Client: Here is the target, a DUF1905 domain-containing protein from the Parcubacteria group: MKHFKVTGTIKVFQMEAAWFYIDVPLIKVPKTERRGWGSVPIMATVGKTTWRTSIFPMKKDYYFIPLKKSVRKKEDMFEGDIITISYSVAQ

And here is the starting nanobody: QVQLVESGGGLVQAGGSLRLSCAASGIISSIYAMGWYRQAPGKERELVAGIINISGKTYYADSVKGRFTISRDNAKNTVYLQMNSLKPEDTAVYYCAALVFGDDIELYWGQGTQVTVSS

Co-folded model of the target and the binder:
Amino acid sequence: MKHFKVTGTIKVFQMEAAWFYIDVPLIKVPKTERRGWGSVPIMATVGKTTWRTSIFPMKKDYYFIPLKKSVRKKEDMFEGDIITISYSVAQ
Amino acid sequence: QVQLVESGGGLVQAGGSLRLSCAASGIISSIYAMGWYRQAPGKERELVAGIINISGKTYYADSVKGRFTISRDNAKNTVYLQMNSLKPEDTAVYYCAALVFGDDIELYWGQGTQVTVSS
Repeated sequence: MKHFKVTGTIKVFQMEAAWFYIDVPLIKVPKTERRGWGSVPIMATVGKTTWRTSIFPMKKDYYFIPLKKSVRKKEDMFEGDIITISYSVAQ
Repeated sequence: QVQLVESGGGLVQAGGSLRLSCAASGIISSIYAMGWYRQAPGKERELVAGIINISGKTYYADSVKGRFTISRDNAKNTVYLQMNSLKPEDTAVYYCAALVFGDDIELYWGQGTQVTVSS
């Protein structure tokens, strides 16, 4: 099973319902068949927390992993923190 | 919360065209992407076309590529599916969908609109 890592800063898409994410460089997007919206389903791990999510496209060559609230609470993560997420392609 | 209202379905002869509309309301800023799924009798619901709100990037199922076009009117918070060169195998209930990012990632559905393509 192929494993990937990304290190980056937690960012917020600041709107009425803000959502948190980390950028994924194109080279670190697994080269596999994309699901529906052009996303890649993954099993992601940060610290001691593993969860299912996807790498989503934002625009050409710009991808991200969203960071849902339950994961951020468990790992005590906030905007501006530098984190490392390891992941592998999920079914 | 997000609410989706679709319209534009109907009966059309093979080779014809239809345009579906889906208006979104509620907490619209949380919507990452909108699109259309379809479900034919006895089949699983499948994504037909999608558009990412912020970039306008589009995605299409192979079976509709070149025939269907998704577009978005940002001022009206409405997405459209222009369906050209319709075939009997396009017959299905078409559902508007919104992929919403909030505390979790959720997929919201419209109630569906029937498209029937006669031979």

Where does it sit?

Consultant: On a site that includes the target's strand residues F13, W19, T53, F56, P57, M58 and F64, the loop around W37, and helix residues K69 and R72. The binder's CDR1 and CDR3 cover F56 and F64, CDR2 lies by P57, and several binder residues surround W37. Numbering is sequential along each chain. Every structure and outcome here is predicted by computation, and none is measured.

Client: Taking the starting design as the reference, what happens with Y32S and I54Y?

Consultant: That variant comes out far behind in the prediction. In the reference, Y32 in CDR1 rests against the target's F56 and F64 and hydrogen-bonds to the P57 backbone, while I54 in CDR2 meets F13 and M58. The variant cannot be placed reliably on the target. Losing the ring at 32 or crowding position 54 could each be responsible.

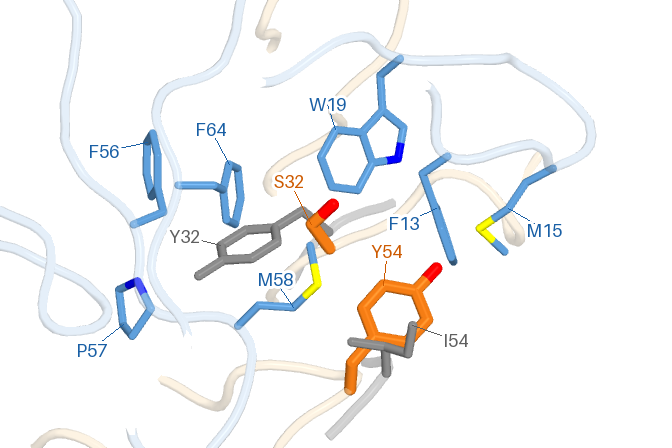
Y32S and I54Y near the target's F13, F56, P57, M58 and F64, with old side chains gray, new ones orange and target residues blue. The close-ups each come from a single predicted structure, whose polar contacts are dashed; the text counts only contacts that most of the models share.

Client: How about I52T, in CDR2?

Consultant: The prediction puts it level with the reference. Isoleucine leans on the target's P57, whereas the smaller, more polar threonine finds no lasting contact. The binder's K57 now reaches that proline and its I54 reaches the target's W19, which may compensate. The reference is unchanged.

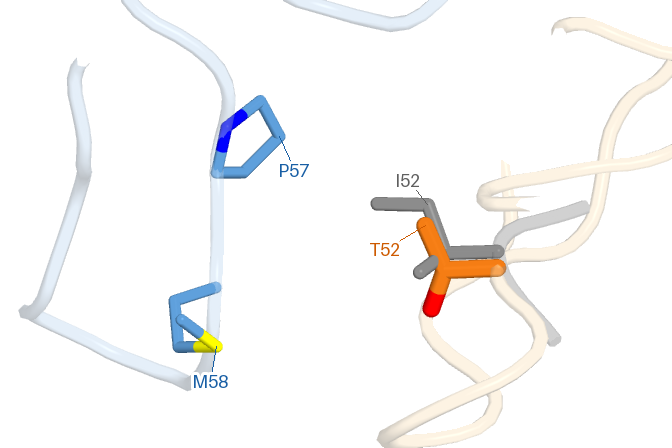
I52T beside the target's P57 and M58.

Client: And S55V with Y59L, in the same loop?

Consultant: Another tie, so neither is kept. Valine stays against the target's M58 and K59 but cannot make serine's hydrogen bond to the M58 backbone. Leucine keeps tyrosine's contact with target W37 and loses G38 and P57. A few contacts elsewhere also go, so the contacts do not explain the even result.

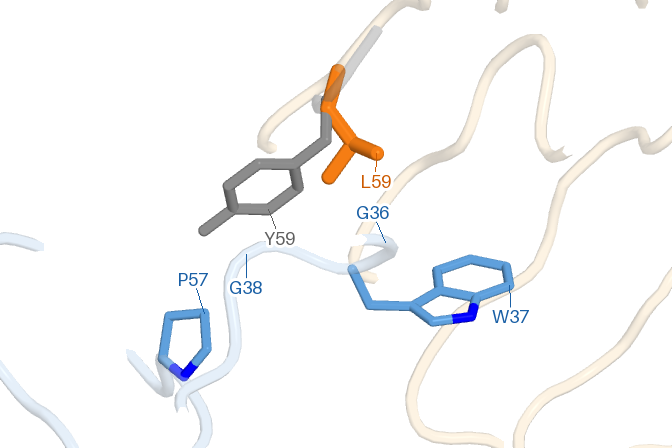
Y59L with the target's G36, W37, G38 and P57.

Client: What does A33G do in CDR1?

Consultant: It comes out ahead in the prediction and becomes the reference. Alanine's methyl group presses on the target's W37, which glycine only grazes. The binder's Y37 also loses its packing with that tryptophan, and L99 with target F56. Lost contacts hardly explain a gain, but removing the methyl may give the large indole ring room to settle.

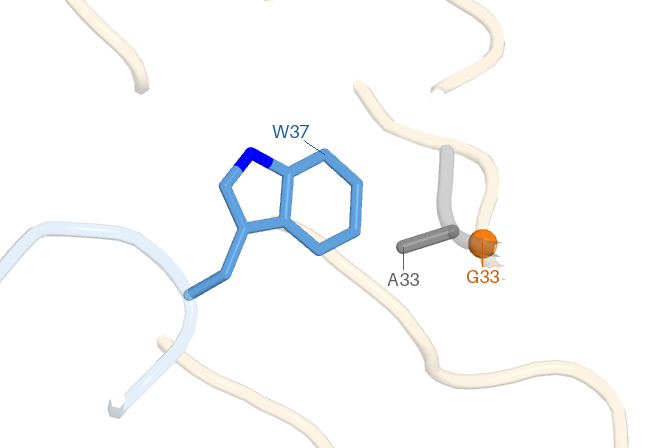
A33G next to the target's W37.

Client: Suppose we add G50S and D104Y.

Consultant: The pair falls behind in the prediction and is dropped. In CDR2, glycine 50 hardly reaches the target's W37, while serine lies against it and hydrogen-bonds to the G36 backbone. In CDR3, D104 skims the target's K68, but tyrosine has no stable partner, and the binder's I105 leaves target F56. Removing an acid near a lysine may be the cost, though the mutations are not separated.

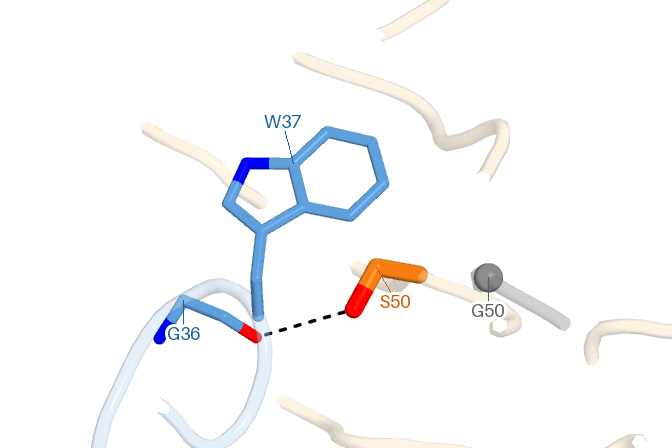
G50S alongside the target's G36 and W37.

Client: What about G50D together with F101L?

Consultant: This variant comes out ahead in the prediction, and both mutations enter the reference. Unlike glycine, D50 lies against the target's W37 and hydrogen-bonds to its backbone. In CDR3, leucine retains phenylalanine's contacts with target W19 and F64 but gives up F56.

The surroundings of W37 change too. The binder's framework residues Y37 and L47 let go, while Y32 meets the tryptophan and the backbones of M34 and I51 hydrogen-bond to it. That suggests a better-seated ring, although neither mutation can take the credit alone.

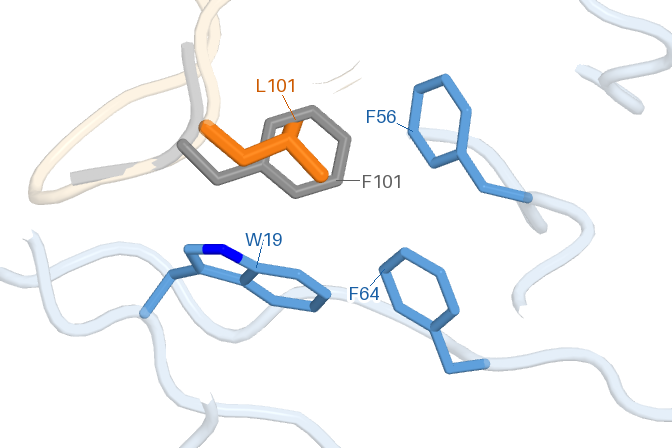
F101L among the target's W19, F56 and F64.

Client: How do S55E and D103N fare?

Consultant: They land far behind in the prediction. S55 only brushes the target's M58 and K59, and glutamate does no more with K60. At 103 in CDR3, asparagine keeps the backbone hydrogen bond and packing with target K69, but trades the salt bridge to it for a hydrogen bond to R72. The binder's Y32, M34 and I51 also lose their hold on target W37. That rearrangement may matter, but which mutation causes it is unclear.

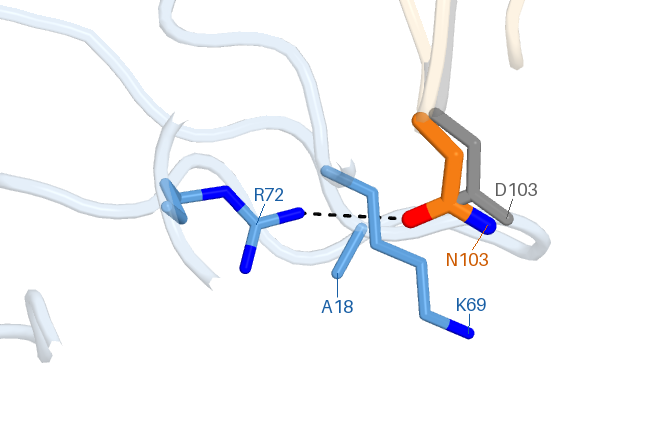
D103N near the target's A18, K69 and R72.

Client: And Y32K combined with L101G?

Consultant: Predicted to finish far behind, with no dependable binding position. In the reference, Y32 contacts the target's W37, F56 and F64 and bonds to the P57 backbone, while L101 meets W19 and F64. Lysine brings charge to this aromatic patch and glycine leaves it uncovered. Both variants that replace Y32 fare badly, which suggests the tyrosine matters, though each carries another mutation.

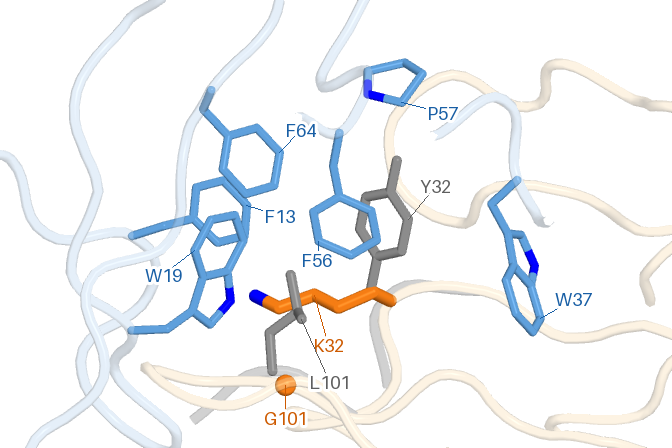
Y32K and L101G, overlaid on the earlier design's pose, with the target's W19, W37, F56, P57 and F64.

Client: What of S30E by itself?

Consultant: It trails the reference in the prediction. This CDR1 serine scarcely touches the target's A17, and glutamate makes fuller contact. The binder's L101 and I105 also gain target F56 and T53, respectively. Added contacts do not account for a loss, but the new negative charge may sit poorly near the target's E16.

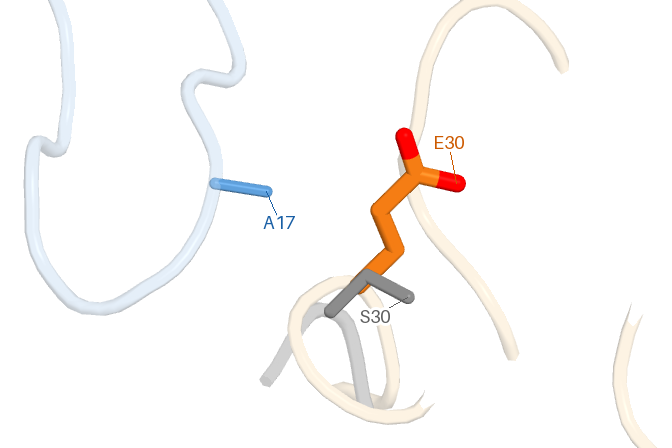
S30E beside the target's A17.

Client: Does G35Y, also in CDR1, change anything?

Consultant: The variant comes out far behind in the prediction. Glycine 35 lies just within reach of the target's W37, and with tyrosine there, no trustworthy complex emerges. The bulky ring probably takes space that the tryptophan needs.

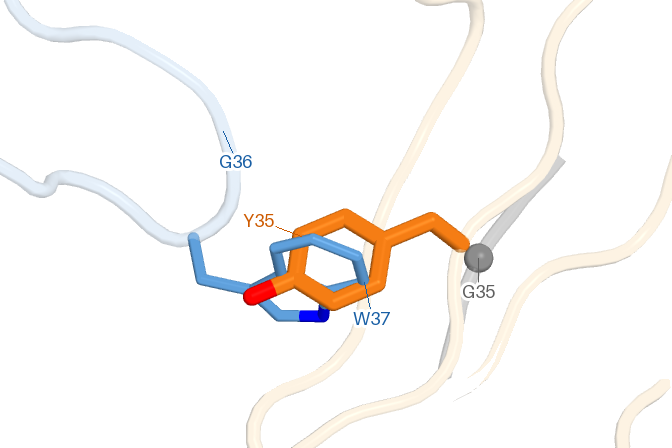
G35Y, overlaid on the earlier design's pose, with the target's G36 and W37.

Client: How does L107I do, in CDR3?

Consultant: It draws with the reference in the prediction and is not adopted here. Leucine rests on the target's W37. Isoleucine, branched closer to the backbone, only grazes it, while the binder's A97 gains contact. The two changes may offset each other.

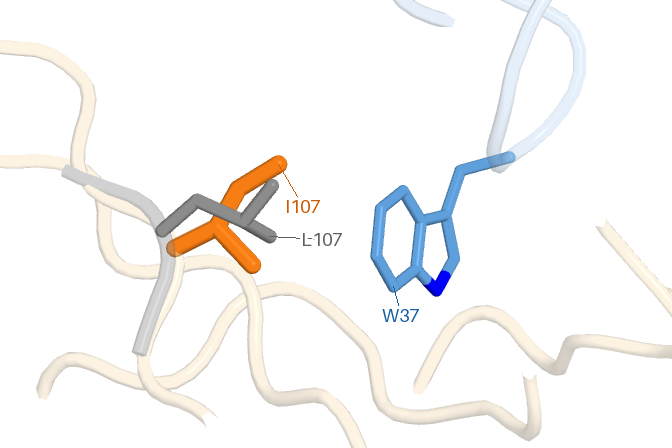
L107I next to the target's W37.

Client: And S29Q, back in CDR1?

Consultant: The predicted standing is about the same, so serine stays. It lightly touches the target's E16 and A17, and glutamine lightly touches E16 alone. This position appears to contribute little with either side chain.

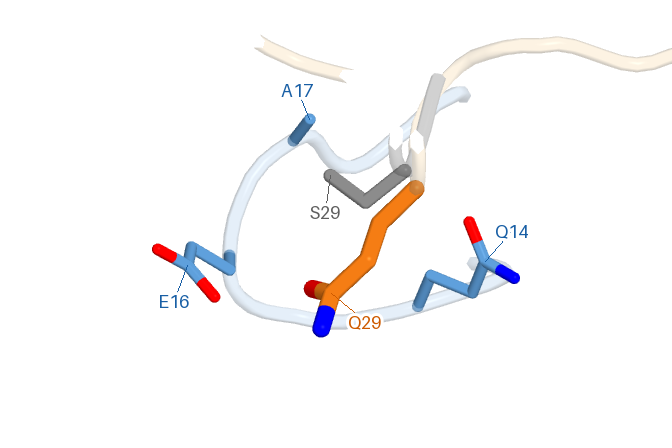
S29Q near the target's Q14, E16 and A17.

Client: What if L107I is paired with I105E?

Consultant: Together they come out ahead in the prediction and form the new reference. In CDR3, I105 lies on the target's F56 and P66, whereas glutamate contacts T53 and hydrogen-bonds to it. I107 again has less contact with target W37 than leucine does. The binder's L101 takes over P66, Y32 gains W19, and D103 forms a salt bridge with R72.

Since L107I alone makes no clear difference, I105E is the likely driver. It seems to supply a polar partner for the threonine while other binder residues cover the hydrophobic patch.

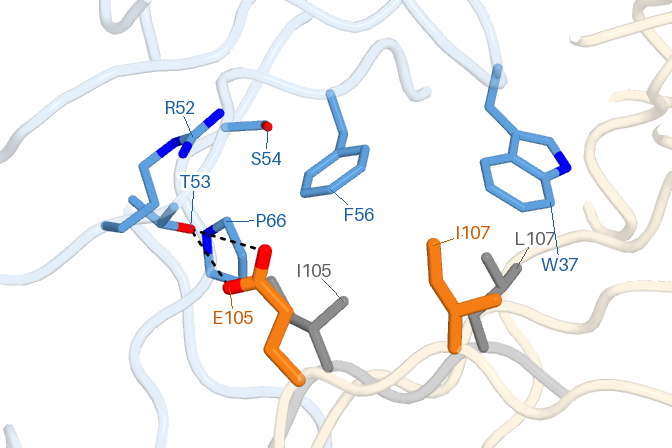
I105E and L107I with the target's W37, T53, F56 and P66.

Client: What happens on reversing that with E105I, while adding I52S?

Consultant: The design slips behind in the prediction, so the reference stands. Isoleucine 105 returns to the target's F56 and P66, and the T53 hydrogen bond disappears, as do the contacts of L101 with P66 and D103 with R72. Serine 52 barely reaches target W37, where isoleucine meets both W37 and P57. The result fits a preference for glutamate at 105, though I52S may share the blame.

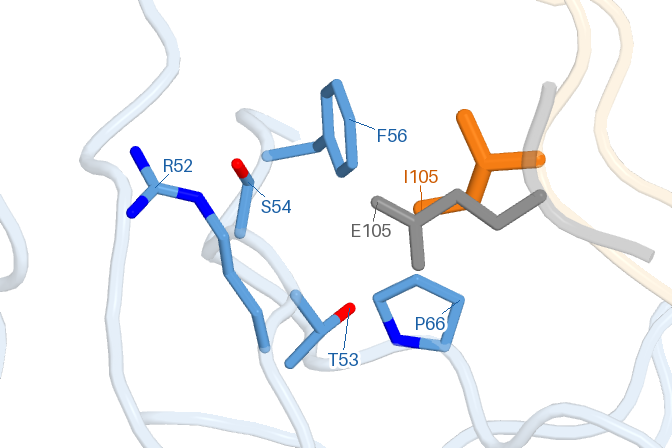
E105I near the target's T53, F56 and P66.

Client: And D103N on its own?

Consultant: It comes out even in the prediction, and aspartate stays. Asparagine loses the salt bridge to the target's R72 but preserves the backbone hydrogen bond and packing with K69. The charge therefore looks dispensable. That points toward S55E, or the combination, in the earlier S55E and D103N variant, although the reference has changed since then.

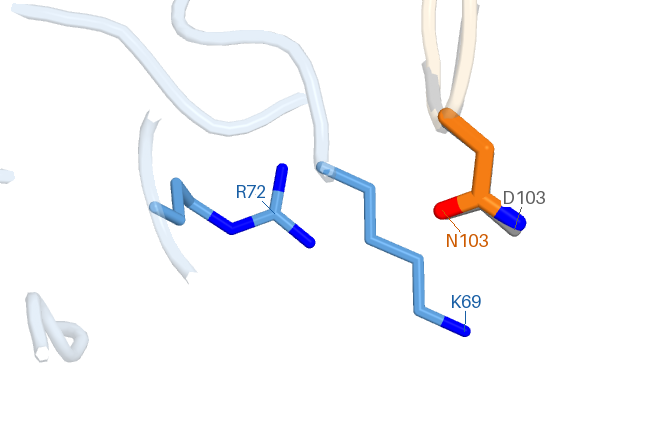
D103N with the target's K69 and R72.

Client: What about G35Q with G102S?

Consultant: The prediction leaves that variant far behind. Glutamine presses on the target's W37, which glycine only skirts, and the binder's M34 and I51 lose their backbone hydrogen bonds to it. In CDR3, G102 passes lightly by target A18, W19, L67, K68 and K69, while serine contacts A17 instead. D103 also loses its salt bridge to R72. Crowding at 35 would agree with G35Y, but serine may also disturb the CDR3 turn.

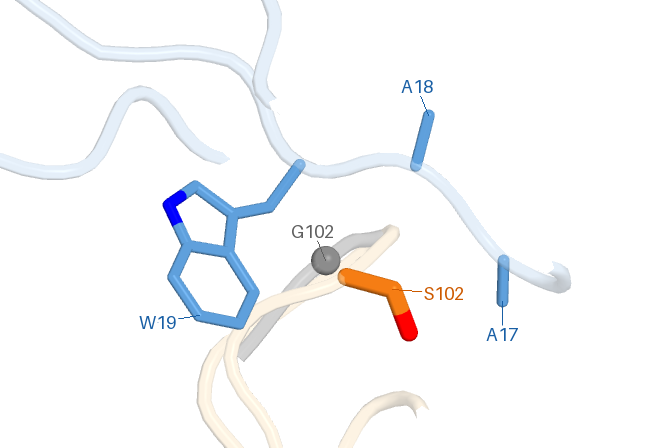
G102S near the target's A17, A18 and W19.

Client: Which design is best overall?

Consultant: The one carrying A33G, G50D, F101L, I105E and L107I. It comes out far ahead of the start in the prediction, with a confidently modelled interface.

Its sequence is: QVQLVESGGGLVQAGGSLRLSCAASGIISSIYGMGWYRQAPGKERELVADIINISGKTYYADSVKGRFTISRDNAKNTVYLQMNSLKPEDTAVYYCAALVLGDDEEIYWGQGTQVTVSS

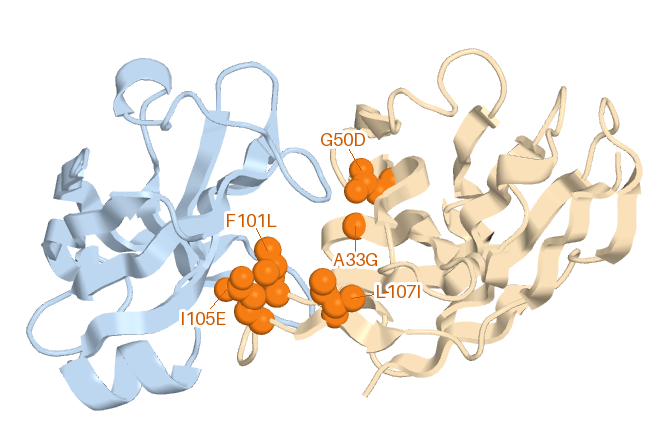
The final complex, with the target pale blue, the binder pale orange and side chains that differ from the start as orange spheres.

Client: So what does this target want from a binder?

Consultant: The predictions favor room for the target's W37, with glycine at binder positions 33 and 35. Around that tryptophan, the best design supplies hydrogen bonds from D50 and the backbones of M34 and I51, plus packing from I52, Y59 and L99. For the target's aromatic patch of W19, F56 and F64, they favor tyrosine at 32 and a hydrophobic residue such as leucine at 101. Glutamate at 105 suits target T53, while 103 can be aspartate or asparagine, both keeping the backbone bond to K69.

The substitutions at 29 and 107 make little predicted difference on their own. The predictions argue against bulk at 35, glutamate at 30 and, less certainly because these come in paired mutations, glutamate at 55 or stripping the large side chains from 32 and 101.